Substitutions in a nanobody against a four-helix bundle copper-binding protein

The target, a bacterial four-helix bundle copper-binding protein: MDHLQEMLRNQPHQPSAMAAIQRCIEACNDCAQACTSCADACLSEKDPGKLIYCIRLDLDCADLCAATGRIISRLTKPNRALTEGVLEACIIACGACADECREHAEMHAHCRICAEACDACAAACQSLLEAMQ

The starting nanobody, numbered sequentially rather than by an antibody scheme: QVQLVESGGGLVRPGGSLRLSCAASGSVSSFFSQGWYRQAPGKQRELVARILRDGATEYADSVKGRFTISRDNAKNAVYLQMNSLKPEDTAVYYCNAWRFSGSLEKYWGQGTQVTVSS

The two are predicted to dock like this:
């Protein structure tokens, strides 16, 4: 059973953008985990020195996605400026991480997988920003 | 700078089809999101269809099964095939693209009118 979907379905307040909120939380959680695993996988490679920037961006993106997912889960009295700012920051982090991971994607599958998760998360954040307009 | 130019709009009877095209020109680089939005009179602009860098697609519920988004990277073009058109599809259709290039960049076309009426 998906606790996120069940929790959102039973919220006292049901914002009109609930579908976009749910998809964004899911994408943020997936991306935070994918970036965390990718950074660790980079450390395990034979020459991690070529992956240092990828690791750094993975760590930044994982933190931003985790924070974003938690903030947008809170439906009461949202601070619109804060929500918009964190979503845009998350898109920036996902974009930078995906671009760097793509430089290594042919050599390292974990980088390809992470780039895909980052692209999906950026798109989910975009969808939520648009639904808030 | 990037410019997005839509074409293919027009007047069509219910049940008909149209194909919209969005060409990107100028300094073109990879977009992480490209899509079609529409705005009917007195309504807010809404997402119709989106295609991501990896080819994944997303559709508004109201158009699923009737509309198809596709992309031709060689031509820097995105298409919206609209089948089984209904009067409620009447709107100005806008092409949109989002890109990260040191900053978050958002591009919109000027819009193309689609009118579905008897």
């Amino acid at each position: 059973m998906d606790h996120l979907q069940e929790m959102l379905r039973n919220q006292p307040h049901q914002p009109s953008a609930m579908a976009a909120i749910q998809r964004c939380i899911e994408a943020c959680n997936d991306c935070a985990q994918a970036c965390t695993s990718c950074a660790d996988a980079c450390l395990s490679e034979k020459d991690p020195g070529k992956l240092i920037y990828c690791i750094r961006l993975d760590l930044d993106c994982a933190d931003l996605c985790a924070a974003t997912g938690r903030i947008i889960s809170r439906l009461t009295k949202p601070n619109r400026a804060l929500t918009e700012g964190v979503l845009e920051a998350c898109i920036i982090a996902c974009g930078a991480c995906a671009d760097e991971c793509r430089e290594h994607a042919e050599m390292h599958a974990h980088c390809r997988i992470c780039a895909e998760a980052c692209d999906a998360c950026a798109a989910a954040c975009q969808s939520l920003l648009e639904a808030m307009q | 700078q990037v410019q997005l130019v839509e074409s293919g709009g027009g007047l069509v009877r219910p049940g008909g089809s149209l194909r919209l095209s969005c060409a990107a020109s100028g300094s073109v680089s990879s977009f992480f999101s490209q899509g079609w939005y529409r705005q009917a009179p007195g309504k807010q602009r809404e997402l119709v269809a989106r295609i991501l860098r990896d080819g994944a697609t997303e559709y508004a519920d109201s158009v699923k099964g009737r509309f198809t988004i596709s992309r031709d990277n060689a031509k820097n073009a995105v298409y919206l095939q609209m089948n089984s058109l209904k009067p409620e599809d009447t709107a100005v259709y806008y092409c949109n693209a989002w890109r990260f290039s040191g900053s978050l960049e958002k591009y919109w076309g000027q819009g193309t009118q689609v009118t579905v009426s008897s």

All structures and binding outcomes here are computed predictions, with no affinity measurements behind them.

Problem. The starting nanobody is the first parent, meaning the best design so far. How does a variant with Arg50Pro, Arg53Glu and Glu58Gln, all in CDR2, compare?

Solution. It is predicted to weaken binding greatly. In the parent, Arg50 bonds to the target's Ser127 and Glu130, while Arg53 and Glu58 form salt bridges with the target's Asp99 and Arg23. The variant cannot be placed reliably. Losing these charge pairs is a plausible cause, though the blame cannot be divided.

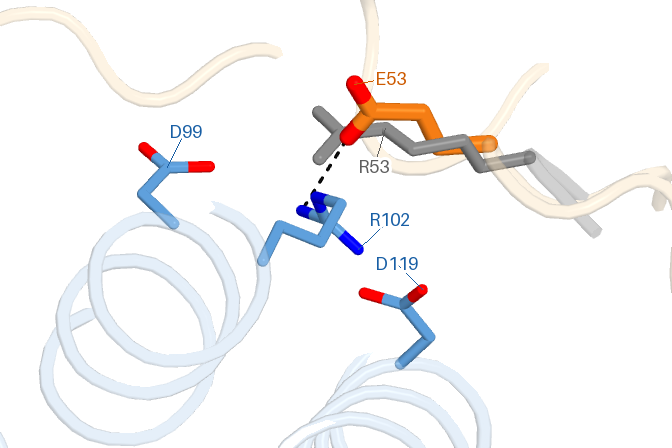
Arg53Glu near target Asp99, Arg102 and Asp119, with the old side chain gray, the new one orange and target residues blue. Throughout, dashed lines are the polar contacts of just the one model drawn; the description keeps to bonds found in a majority of the models.

Problem. What does Leu52Phe do in CDR2?

Solution. It is predicted to improve binding, and this variant becomes the parent. Leucine rests on the target's Ala123, whereas phenylalanine also reaches Gln126, so the ring probably covers more of the helix. The binder's Phe32 also gains Gln126 and its Glu58 hydrogen-bonds to Ser127, although Phe32 and Trp98 leave the target's Ile91.

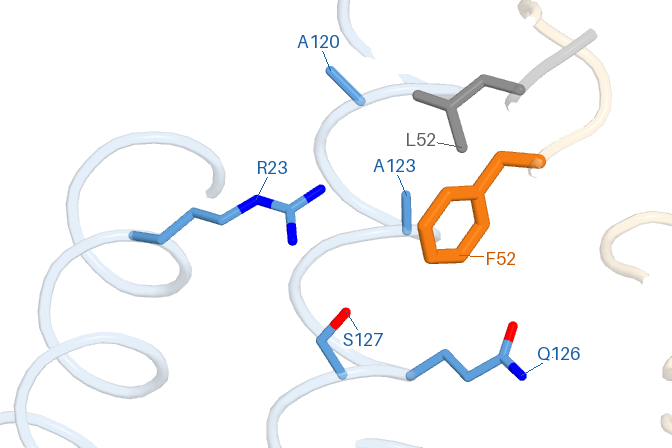
Leu52Phe with target Arg23, Ala120, Ala123, Gln126 and Ser127.

Problem. How does Leu104Phe fare in CDR3?

Solution. By the model, this variant is much less likely to bind. Leu104 lies against the target's Glu88 and Ile91, and with phenylalanine no dependable pose emerges. A rigid ring may be too bulky here.

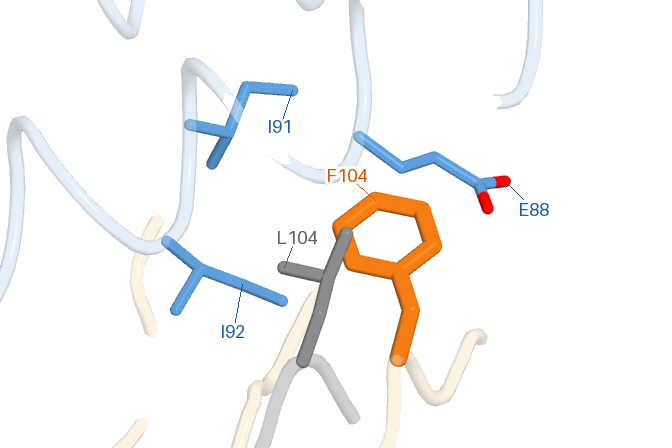
Leu104Phe with target Glu88, Ile91 and Ile92.

Problem. What follows from Arg50Lys in CDR2 with Leu104Tyr and Lys106Tyr in CDR3?

Solution. The combination is predicted to be very damaging, and its pose is uncertain. It again puts a ring at 104, removes the charge that pairs Lys106 with the target's Glu88, and shortens the partner of the target's Glu130. Any of these could contribute.

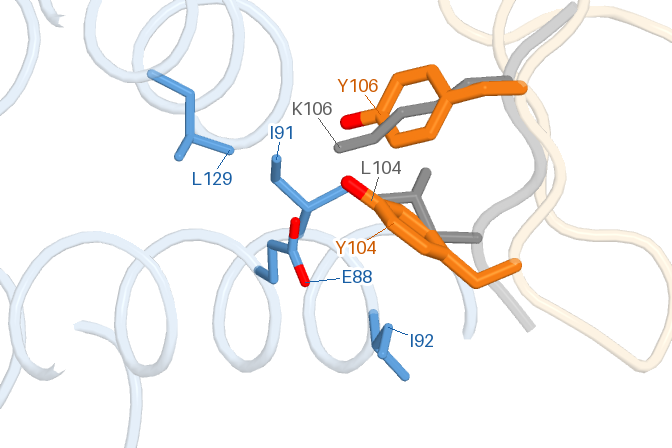
Leu104Tyr and Lys106Tyr laid onto the parent's pose, with target Glu88, Ile91, Ile92 and Leu129.

Problem. What is the effect of Ser33Thr in CDR1?

Solution. It is predicted to impair binding severely. Threonine keeps serine's hydrogen bond to the target's Gln126 and adds packing there. Elsewhere, the binder's Phe32 and Trp98 return to Ile91, while the Phe32 contact with Gln126 and the Glu58 bond to Ser127 disappear. The extra methyl may nudge the binder, but these contacts hardly explain so large a drop.

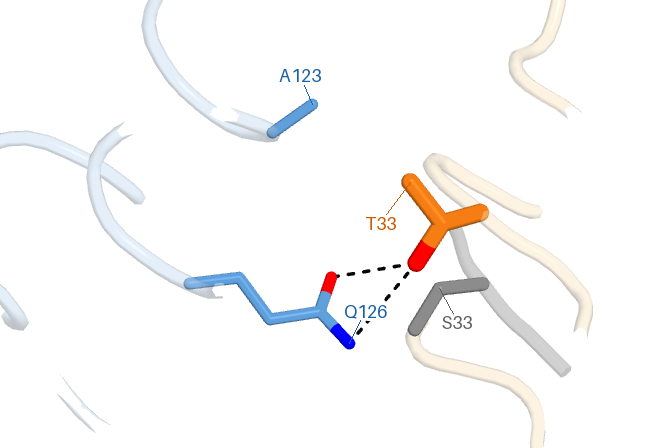
Ser33Thr with target Ala123 and Gln126.

Problem. How do Phe32Trp and Ser33Arg in CDR1 fare alongside Leu104Val?

Solution. Together they are predicted to weaken binding sharply. The parent's Phe32 covers the target's Ala122, Ala123 and Gln126, with Ser33 bonded to that same glutamine. Enlarging both may crowd the helix, and valine has less reach than leucine, but without a trustworthy pose these remain guesses.

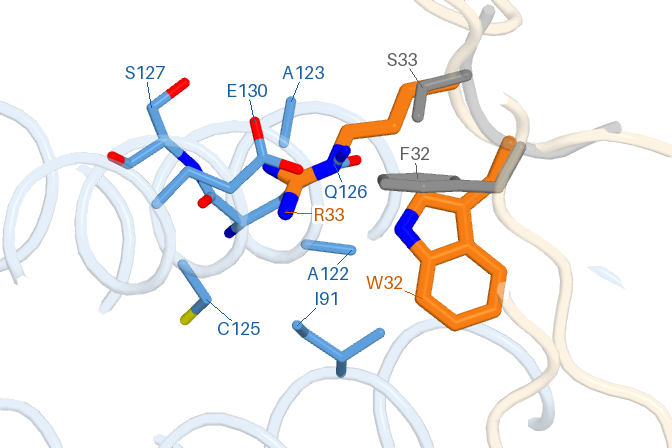
Phe32Trp and Ser33Arg laid onto the parent's pose, with target Ile91, Ala122, Ala123, Cys125, Gln126, Ser127 and Glu130.

Problem. What happens with Phe32Val, Phe52Met and Phe100Gln, one in each CDR?

Solution. The model finds this variant far less likely to bind and gives it no clear placement. Three packing rings go at once, including Phe100, which lies on the target's Ile92, Gly95 and Ala96. Polar glutamine may suit that nonpolar patch poorly, though its effect is not isolated.

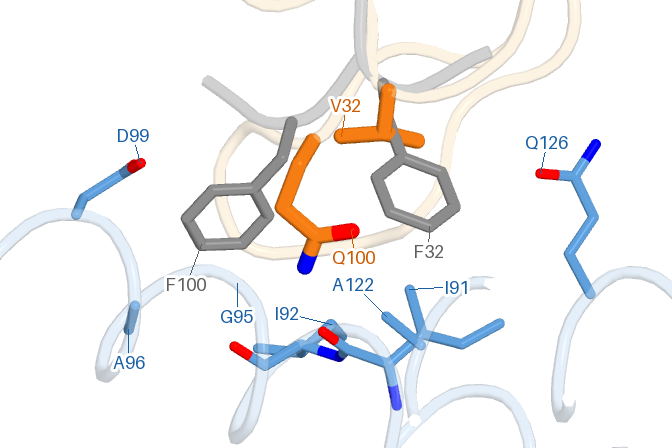
Phe100Gln and Phe32Val laid onto the parent's pose, with target Ile91, Ile92, Gly95, Ala96, Asp99, Ala122 and Gln126.

Problem. What if those positions receive Phe32Leu, Phe52Leu and Phe100Val?

Solution. This set is predicted to impair binding. Each smaller side chain covers less of the target: Leu32 keeps only Ala122, Leu52 only Ala123, and Val100 only Ile92. The binder's Leu104 picks up Ile92, apparently too little to compensate.

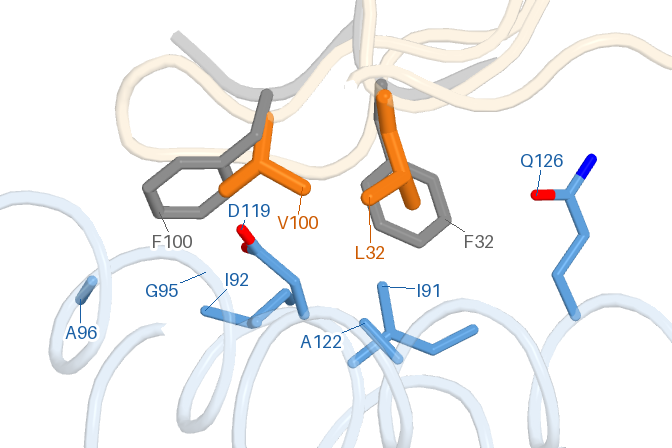
Phe100Val and Phe32Leu with target Ile91, Ile92, Gly95, Ala96, Asp119, Ala122 and Gln126.

Problem. How does Arg53Lys alone compare with the parent?

Solution. It is predicted to weaken binding. Here arginine bridges the target's Asp99 and Asp119, while lysine keeps only Asp99, and both sit near the target's like-charged Arg102. The binder's Arg50 also loses its salt bridge to Glu130. Arginine's broad, forked tip may serve this acidic site better.

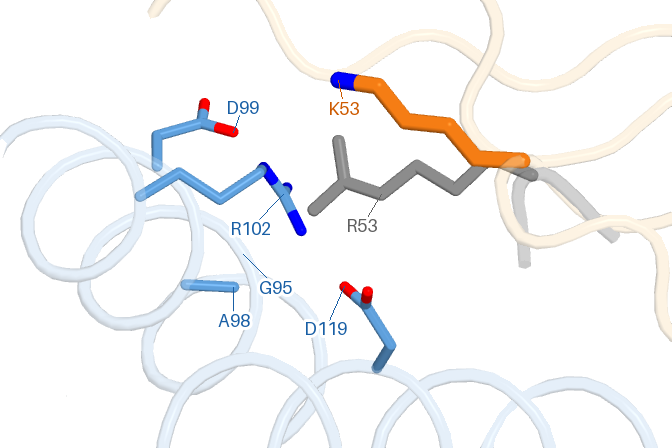
Arg53Lys with target Gly95, Ala98, Asp99, Arg102 and Asp119.

Problem. What comes of Arg50His, Asp54Gly and Leu104Ala?

Solution. The trio is predicted to be highly damaging. His50 only grazes the target's Glu130, forfeiting the salt bridge, and position 54 makes little contact before or after. Ala104 trades packing for a backbone hydrogen bond to the target's Glu88. The binder's Arg53 loses Asp119, and its Phe100 leaves Gly95 and Ala96 for Ile91, so the harm may be widely spread.

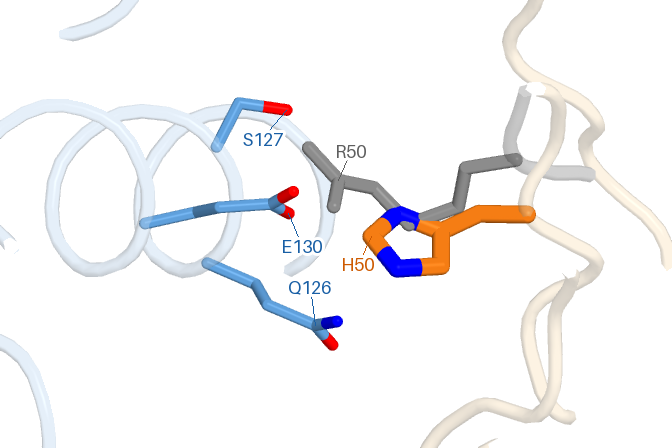
Arg50His with target Gln126, Ser127 and Glu130.

Problem. How does a variant with Phe52Tyr, Glu58Asp and Leu104Ile fare?

Solution. It is predicted to strengthen binding and takes over as the parent. Tyr52 keeps the ring's contacts, adds packing on the target's Ser127 and hydrogen-bonds to that residue's backbone. Asp58 preserves the bonds to the target's Arg23 and Ser127, and Ile104 extends from Glu88 and Ile91 to Ile92. Adding contacts while keeping the old ones probably helps, though no single substitution can claim the gain.

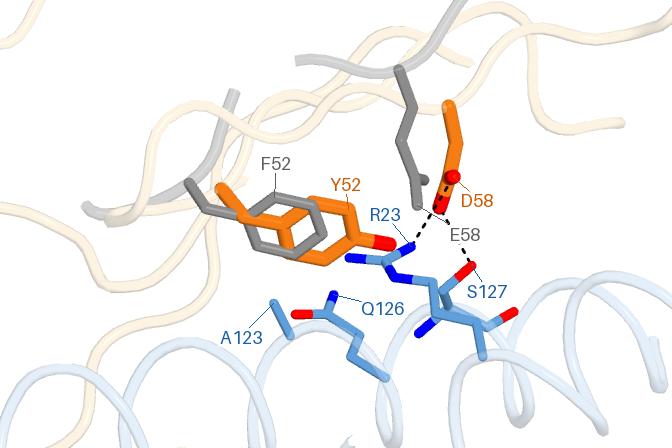
Phe52Tyr and Glu58Asp with target Arg23, Ala123, Gln126 and Ser127.

Problem. What do Ser33Thr, Tyr52Leu and Arg53Lys do to this parent?

Solution. They are predicted to impair binding greatly. Thr33 adds packing on the target's Ala123 and Gln126, and Lys53 still pairs with Asp99, but Leu52 retains only Ala123. The binder's Asp58 loses Arg23, and its Asp54 nears the like-charged Asp119. The substitutions at 33 and 53 each hurt the previous parent's prediction alone, so leucine need not be responsible.

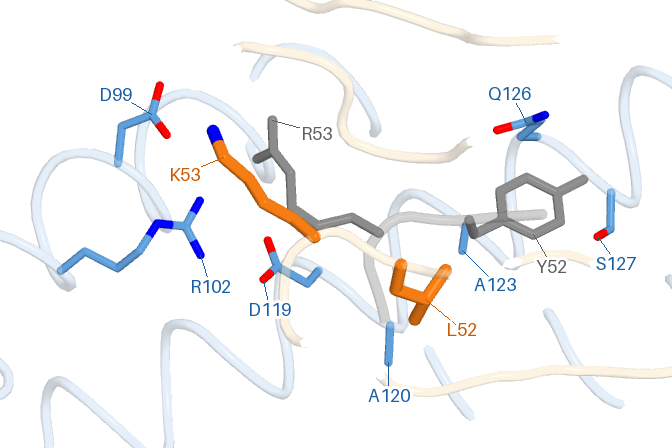
Arg53Lys and Tyr52Leu with target Asp99, Arg102, Asp119, Ala120, Ala123, Gln126 and Ser127.

Problem. And Arg53Lys by itself, now in the Tyr52 parent?

Solution. Binding becomes much less likely, by the model. Both side chains pair with the target's Asp99, and neither bridges Asp119, so losing that bridge cannot be a general explanation. The binder's Tyr52 stops packing on Ser127 and its Phe32 gains Ala123, changes too modest to account for the result.

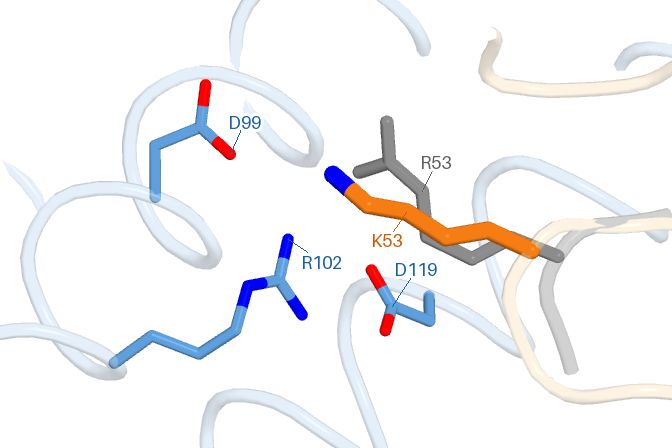
Arg53Lys with target Asp99, Arg102 and Asp119.

Problem. What does Tyr52Met do?

Solution. A large weakening of binding is predicted. Methionine holds only the target's Ala123, giving up Gln126 and Ser127. The binder's Phe32 and Arg50 also lose Gln126 and its Asp58 loses Arg23, although Arg50 gains a bond to Ser127. In this pose, the ring seems to support neighbouring contacts too.

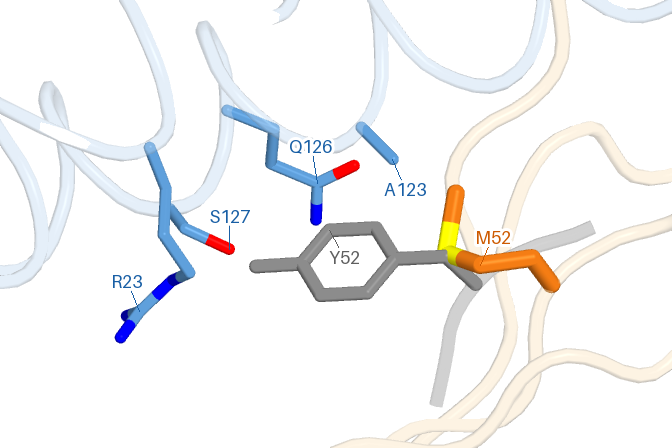
Tyr52Met with target Arg23, Ala123, Gln126 and Ser127.

Problem. How do Phe32Ile, Tyr52Leu and Phe100Val fare together?

Solution. They are predicted to be advantageous, and the variant becomes the parent. The binder shifts on the target: Ile32 now meets Asp119 and Ala122, Leu52 meets Ala120 and Ala123, and Val100 meets Ile91, Ile92 and Gly95. The binder's Arg50 gives up Glu130 and Gln126 to pack on Ala123 and bond to its backbone, while Ser33 loses its bond to Gln126.

The similar variant with Leu32, Leu52 and Val100 did worse than its parent, but it also differed at 58 and 104. Smaller side chains seem to pay off when the whole binder settles into a new fit.

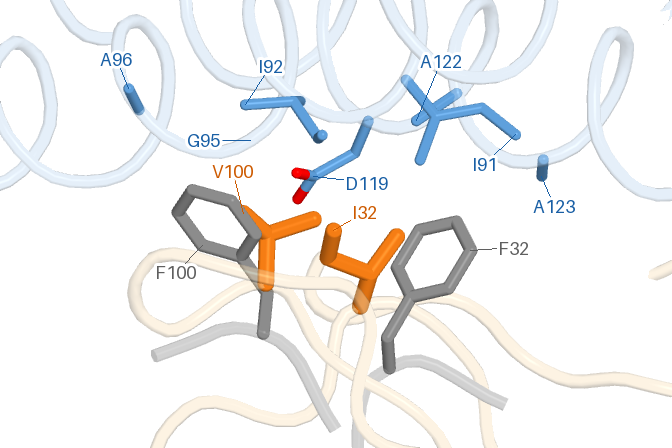
Phe100Val and Phe32Ile with target Ile91, Ile92, Gly95, Ala96, Asp119, Ala122 and Ala123.

This variant is the best overall, with a confidently modelled interface and much stronger predicted binding than the start. It carries Phe32Ile, Glu58Asp, Phe100Val and Leu104Ile, with position 52 back at leucine.

Its sequence: QVQLVESGGGLVRPGGSLRLSCAASGSVSSFISQGWYRQAPGKQRELVARILRDGATDYADSVKGRFTISRDNAKNAVYLQMNSLKPEDTAVYYCNAWRVSGSIEKYWGQGTQVTVSS

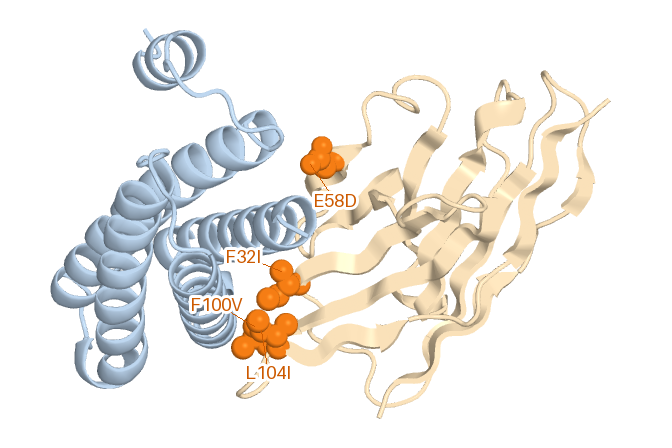
The final complex, with the target pale blue, the binder pale orange and side chains that differ from the start as orange spheres.

The predictions favor nonpolar cover for this target's helices. The binder's Val100 and Ile104 lie over the stretch from Glu88 to Gly95, its Ile32 and Leu52 cover Asp119 to Ala123, and its Trp98, never varied, spans both patches. Compact branched side chains at 32, 52 and 100 are favored as a set, whereas the earlier pose prefers a ring at 52.

Among polar binder residues, the predictions favor arginine at 53 to face the target's Asp99 and Asp119. The best design also keeps Arg50 bonded to the target's Ala123 and Ser127, and framework Tyr37 bonded to Glu130. The predictions argue against lysine at 53, threonine at 33, methionine at 52 and a ring at 104. Replacing Arg50 also looks risky, though it was tried only alongside other substitutions.